Researcher: The target is the phycobilisome degradation protein NblA from Nostoc, and the binder is a minibinder.
Target sequence: MNEYDYLRAFVMERFDSEVTTEVDPLHDQHKLLLLQKNYLEAARLETLRDRILQELYIKRARAEEIINWLSLDNQLRRECTT
Starting binder, the first parent: SLKYWIEAAKDFIEIRKELAKLRPDMPASERMSIEDKIYDKILSAAENIERATGKGPAAKAAKQ

Predicted starting complex, target first:
Amino acid sequence: MNEYDYLRAFVMERFDSEVTTEVDPLHDQHKLLLLQKNYLEAARLETLRDRILQELYIKRARAEEIINWLSLDNQLRRECTT
Amino acid sequence: SLKYWIEAAKDFIEIRKELAKLRPDMPASERMSIEDKIYDKILSAAENIERATGKGPAAKAAKQ
């Protein structure tokens, strides 16, 4: 595994951890709202969860773009010096 | 603008510098500190490029 494969792996692990951290409390709260038959607030929480996930996946896409740029730049510099 | 491309280039230099510090035998706490710094610089680079290219929310904030 080269250093850019390692970089990609730990960055993606960070994003998976962020998703878990942000979403798991909402899942627990959503479960309680459904048990209480509070369907309006459960639906509002689903909307909040979807927005948080969208923002996290945009952040992940940005980070992946940067990693791809670093990997490409490194490959081009190696080819130019070989 | 040029200043944001320069800041992104600095972020890329820092990422490569921190990557070069990683060793298989280093303490876990030291490795995590290096990885956290790289993660922050990756996000900073993305923000700087958005401002430089006029795309995304960071570009709109820079115009304010």
Structures and binding changes alike come from a computational model judging predicted interfaces, not from measurement. The first mutant carries I42L, in the binder's helix 2. What does I42 touch, and what does the mutation do?

Modeller: In the parent, I42 packs against the target's L7, A63, I66 and I67. With I42L the modelled interface improves, and this mutant becomes the parent. L42 keeps A63, I66 and I67 but gives up L7. Elsewhere, the binder's E47 gains a salt bridge with the target's R62, while Y39 trades contacts with V11 and F15 for F10 and K59. Leucine and isoleucine are equally greasy, so the benefit probably lies in how the shape fits.

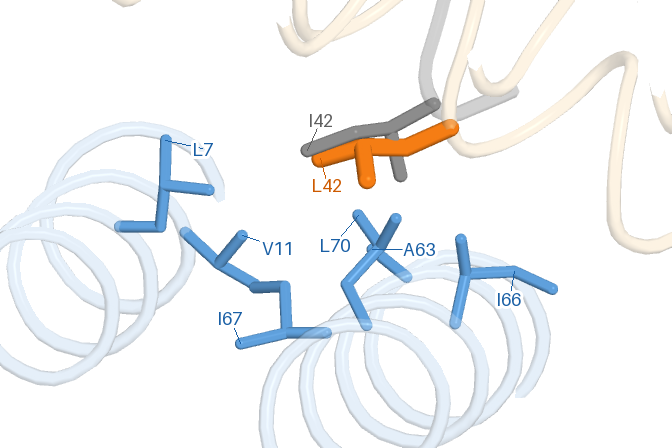
Close-up of I42L, with the old side chain gray, the new one orange and the target's L7, V11, A63, I66, I67 and L70 blue. In every panel, a dashed line is a polar contact in that particular model; the text follows the consensus of the predictions, so the two can differ.

Researcher: Next is Y39R, also in helix 2. What is Y39 doing there?

Modeller: Y39 lies against the target's F10, R14 and K59. The modelled interface deteriorates sharply with arginine, so the parent stays. The model cannot settle on a placement for R39, which leaves no new contacts to read. A likely reason is charge: the mutation brings a positive side chain towards the target's positive R14 and K59.

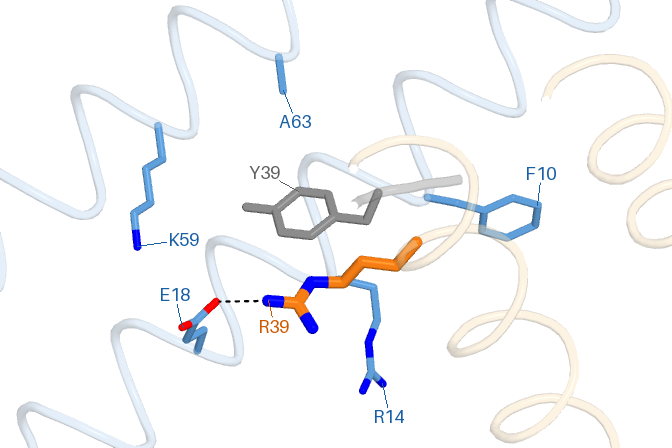
Close-up of Y39R with the target's F10, R14, E18, K59 and A63.

Researcher: Then E35M, one helical turn before Y39. What does the glutamate contribute?

Modeller: E35 hydrogen-bonds to the target's Y6 and packs against its F10. Replacing it with methionine is expected to help, and the mutant is the new parent. M35 now packs against Y6, L7 and F10, and the binder's M32 also reaches F10. The hydrogen bond is lost, but a nonpolar side chain probably suits this greasy patch better than a charged one.

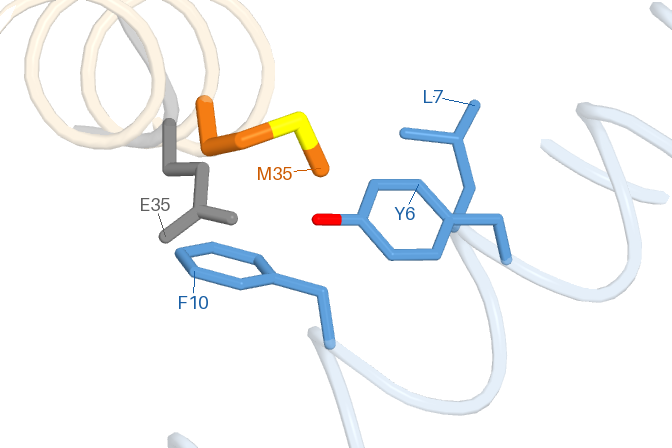
Close-up of E35M with the target's Y6, L7 and F10.

Researcher: The next mutant combines I38V, L42P, L43I and E47R, all in helix 2. What do the four old residues touch?

Modeller: I38 packs against the target's L7, L42 against A63, I66 and I67, and L43 against K59, while E47 forms a salt bridge with R62. Together the mutations make the modelled interface much worse, and the parent is kept. P42 and I43 hold their predecessors' contacts, V38 has only a slight touch on L7, and R47 has no lasting contact. The binder's R31 also loses a hydrogen bond to the target's Y6. Proline tends to disrupt helices, which may matter here, but the four effects cannot be separated.

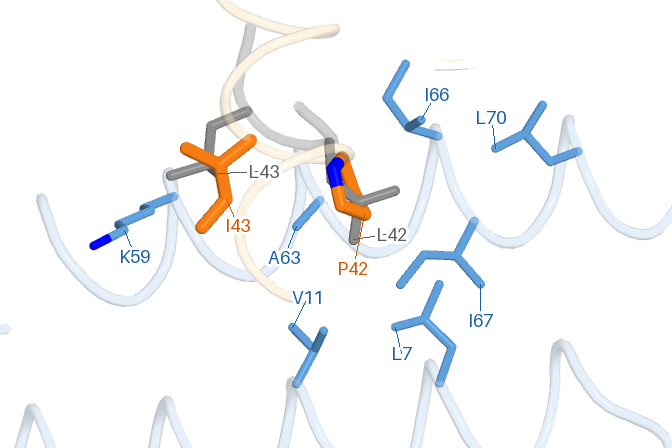
Close-up of L42P and L43I with the target's L7, V11, K59, A63, I66, I67 and L70.

Researcher: Another group in helix 2: M35K, D36E, L43V and A45T. What is at stake?

Modeller: M35 packs against the target's Y6, L7 and F10. D36 forms a salt bridge with R14, L43 packs against K59, and A45 against I66. This mutant is expected to hurt binding badly, so the parent does not change. None of the four new side chains has a trustworthy placement. K35 would put a charge into a nonpolar patch, a plausible part of the problem, though the group hides each mutation's share.

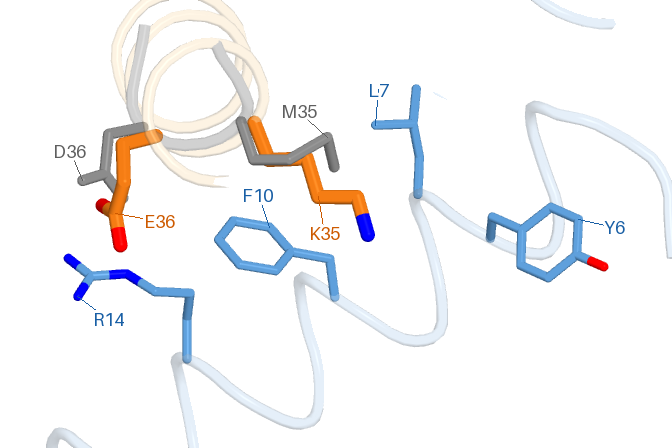
Close-up of M35K and D36E with the target's Y6, L7, F10 and R14.

Researcher: And F12L, M35K, K41R and P57G, spread over all three helices?

Modeller: In helix 1, F12 packs against the target's I66 and L70. In helix 2, M35 covers Y6, L7 and F10, while K41 has no lasting contact. P57, in helix 3, only grazes R62. The modelled interface again deteriorates heavily, and the parent remains. The new side chains cannot be placed with confidence. Lysine's charge at position 35 is again a reasonable suspect, but this group does not isolate it.

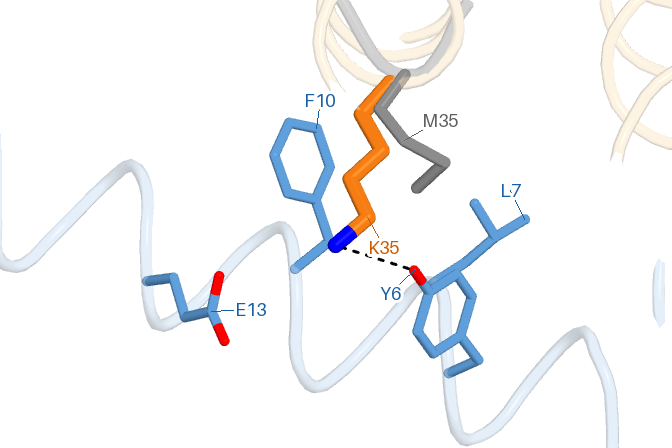
Close-up of M35K with the target's Y6, L7, F10 and E13.

Researcher: Now a single mutation, E50L, near the end of helix 2. What does E50 do?

Modeller: It forms a salt bridge with the target's R62. Leucine makes the modelled interface worse, so this mutant is dropped. L50 still packs against R62, but it has no charge to pair with the arginine, which probably accounts for the loss.

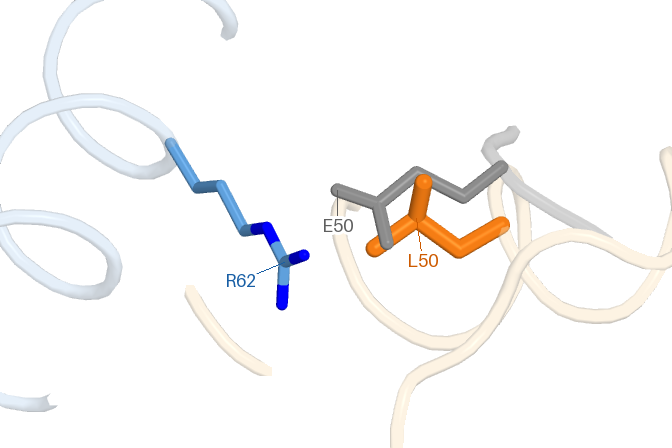
Close-up of E50L with the target's R62.

Researcher: L42I puts the starting residue back at position 42, this time in a parent that has M35. What happens to the contacts with A63, I66 and I67?

Modeller: All three persist, and I42 regains the target's L7 as well. Even so, the predicted effect is a severe loss, and the parent keeps L42. The binder's E50 gains packing on R62, while R31 loses its hydrogen bond to Y6. The contacts do not explain so large a drop; they show only that touching more residues need not mean a better interface.

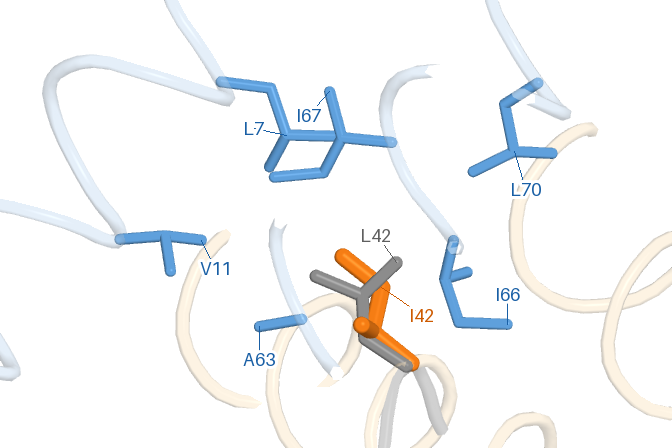
Close-up of L42I with the target's L7, V11, A63, I66, I67 and L70.

Researcher: Over to helix 1, and R16Y. What does the arginine hold?

Modeller: R16 hydrogen-bonds to the target's Y4 and to the backbone of L70, and forms a salt bridge with D73, although the like-charged R77 is close. Tyrosine is expected to hurt, and the parent stands. Y16 packs against L70 and hydrogen-bonds to D73. Being neutral, it cannot replace the salt bridge, a likely reason for the decline.

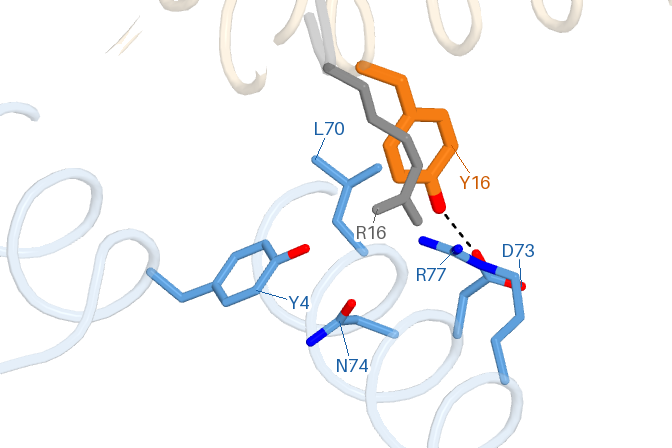
Close-up of R16Y with the target's Y4, L70, D73, N74 and R77.

Researcher: The next mutant has Y39M, A46I and I49T in helix 2, plus K55D in the loop after it. What do the old residues touch?

Modeller: Y39 packs against the target's F10, V11, R14 and K59, and A46 against R62 and I66. I49 makes only slight contact with I66, and K55 has no lasting contact. As a group, the mutations improve the modelled interface, and this mutant becomes the parent. M39 packs against V11, R14 and F15; I46 against K59, R62 and A63. T49 has no lasting contact, and D55 comes just within reach of R62. The larger nonpolar I46 may help by covering more of the target, but the credit belongs to the group.

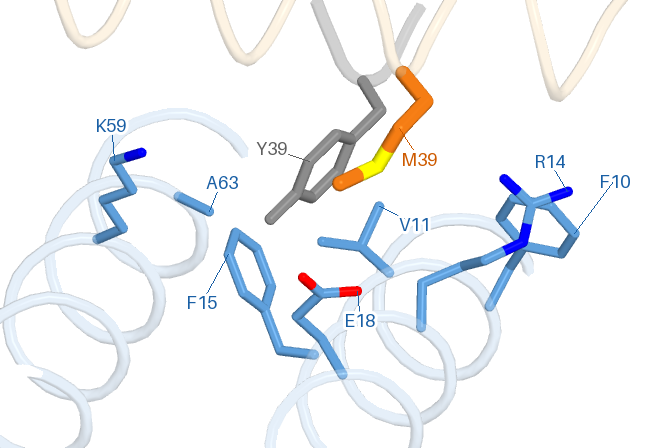
Close-up of Y39M with the target's F10, V11, R14, F15, E18, K59 and A63.

Researcher: Position 42 again, with L42A. What does L42 touch in this parent?

Modeller: The target's V11, A63, I66 and I67. Cutting the side chain down to alanine causes a large predicted loss, so L42 stays in the parent. A42 has no reliable placement. Alanine is probably too small to fill the space leucine occupies among these nonpolar residues.

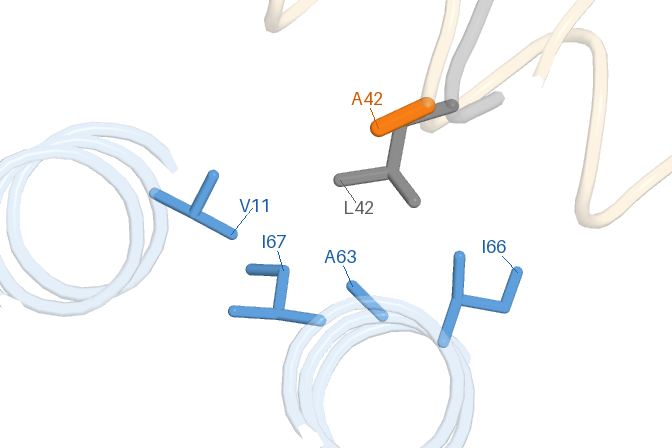
Close-up of L42A with the target's V11, A63, I66 and I67.

Researcher: What about F12M in helix 1, where F12 packs against the target's I66 and L70?

Modeller: The modelled interface is essentially unchanged, and the parent keeps F12. M12 holds both contacts and adds W69. The binder's L22 gains Y6, while L42 loses I67. Both side chains are large and nonpolar, which probably makes them interchangeable here.

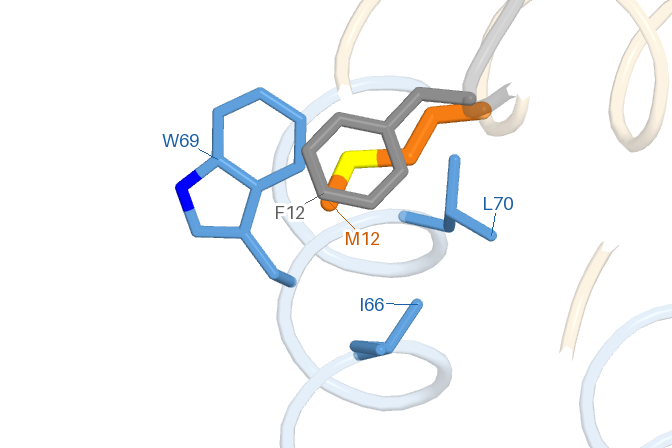
Close-up of F12M with the target's I66, W69 and L70.

Researcher: A62E is in helix 3. Does A62 meet the target at all?

Modeller: Not in any lasting way, and neither does E62. Predicted binding stays about level, and the parent is retained. L22 picks up a contact with the target's Y6, with no visible benefit. A position this far from the target probably has little direct influence.

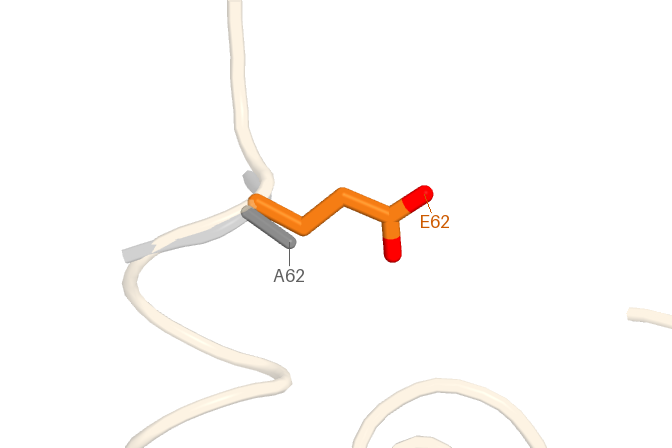
Close-up of A62E, with no target residue close enough to be drawn.

Researcher: Then four in helix 2 together: M35K, M39L, L42V and I46A. What do they replace?

Modeller: M35 packs against the target's Y6, L7 and F10; M39 against V11, R14 and F15; L42 against V11, A63, I66 and I67; and I46 against K59, R62 and A63. The modelled interface deteriorates greatly, and the parent is unchanged. No new side chain can be placed reliably. The group adds a charge at 35 and removes bulk at 42 and 46, which may all contribute, but their shares are unknown.

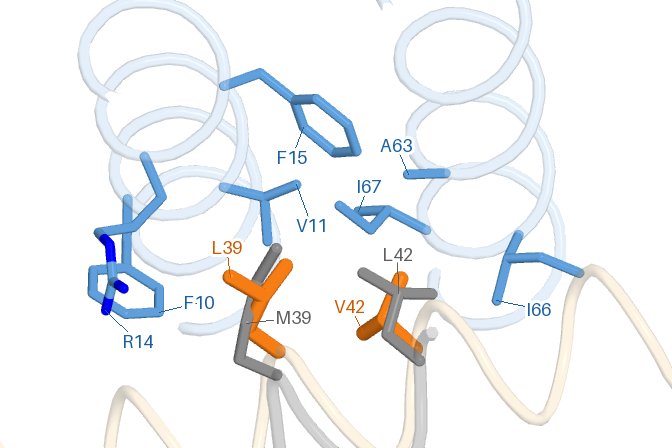
Close-up of L42V and M39L with the target's F10, V11, R14, F15, A63, I66 and I67.

Researcher: E50L returns, now in the parent with M39, I46, T49 and D55. What does E50 touch here?

Modeller: Only slightly, the target's I58 and R62; the earlier salt bridge is absent. In this setting leucine is expected to help, and the mutant becomes the parent. L50 packs against both residues, I46 gains F15, and T49 hydrogen-bonds to R62 through both its backbone and its side chain. With no salt bridge to give up, the nonpolar side chain probably costs less and covers more.

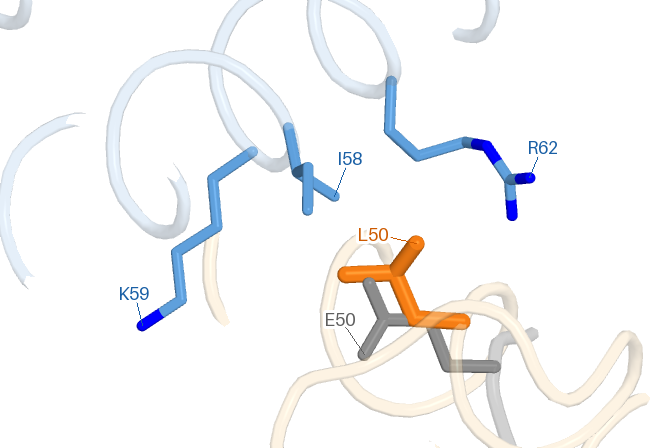
Close-up of E50L with the target's I58, K59 and R62.

Researcher: And I38F, in helix 2, where I38 packs against the target's L7?

Modeller: The modelled interface gets worse, so the parent holds. F38 keeps L7 and adds V11, and M39 gains F10. But in helix 1, F12 loses L70, and L19 loses E3 and Y4. The bulkier ring may disturb that packing.

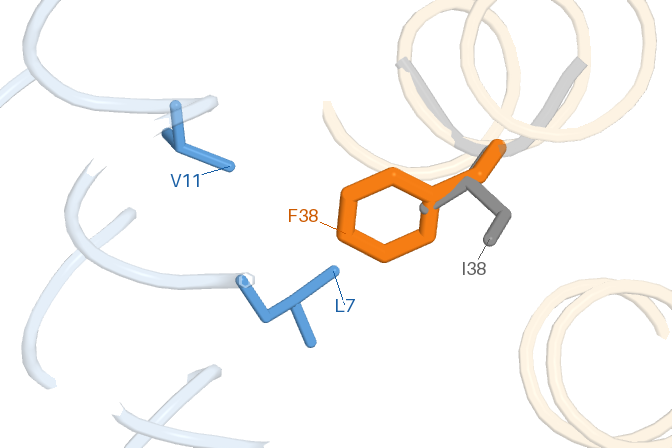
Close-up of I38F with the target's L7 and V11.

Researcher: Which design is best overall, and what does this target want from a binder?

Modeller: The best is the parent that gained E50L, with a large predicted improvement over the start. Whether it really binds is unknown.
Final binder: SLKYWIEAAKDFIEIRKELAKLRPDMPASERMSIMDKIMDKLLSAIENTLRATGDGPAAKAAKQ

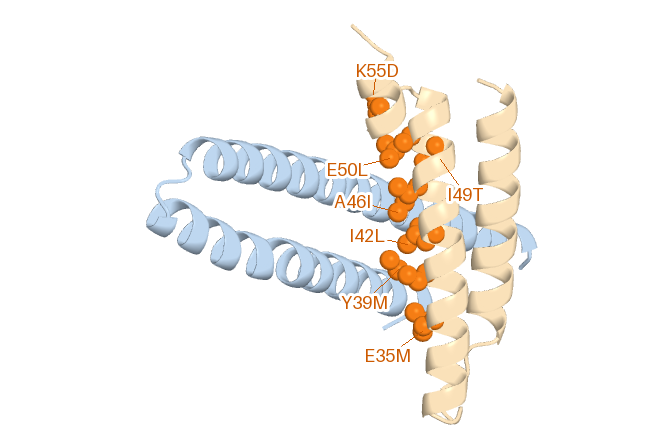
The whole final complex, with the target pale blue, the binder pale orange and the side chains that differ from the start shown as orange spheres.

The predictions favor a nonpolar core built from two binder helices. Position 42 is the most sensitive: leucine is preferred, and isoleucine and alanine each cost a great deal on their own. Valine and proline appear only in groups that fail. Position 35 favors methionine against the target's Y6, L7 and F10; lysine there appears only in losing groups, so it is suspect rather than proven harmful. In helix 1, position 12 accepts phenylalanine or methionine. I15 and L19 also pack against the target, but they are never varied.

Around that core, charge should match. R16 suits the target's D73 better than tyrosine does, and D36 pairs with R14. At 39, arginine is strongly disfavored; methionine belongs to a group that helps, as do I46, T49 and D55. Position 50 depends on its surroundings: glutamate is worth keeping while it pairs with R62, and leucine is better once that pairing is gone.

So avoid adding positive charge near R14 and K59, shrinking L42, or enlarging I38 to phenylalanine. Nor should contacts simply be tallied: L42I and I38F both reach an extra target residue, yet both are predicted to weaken the interface.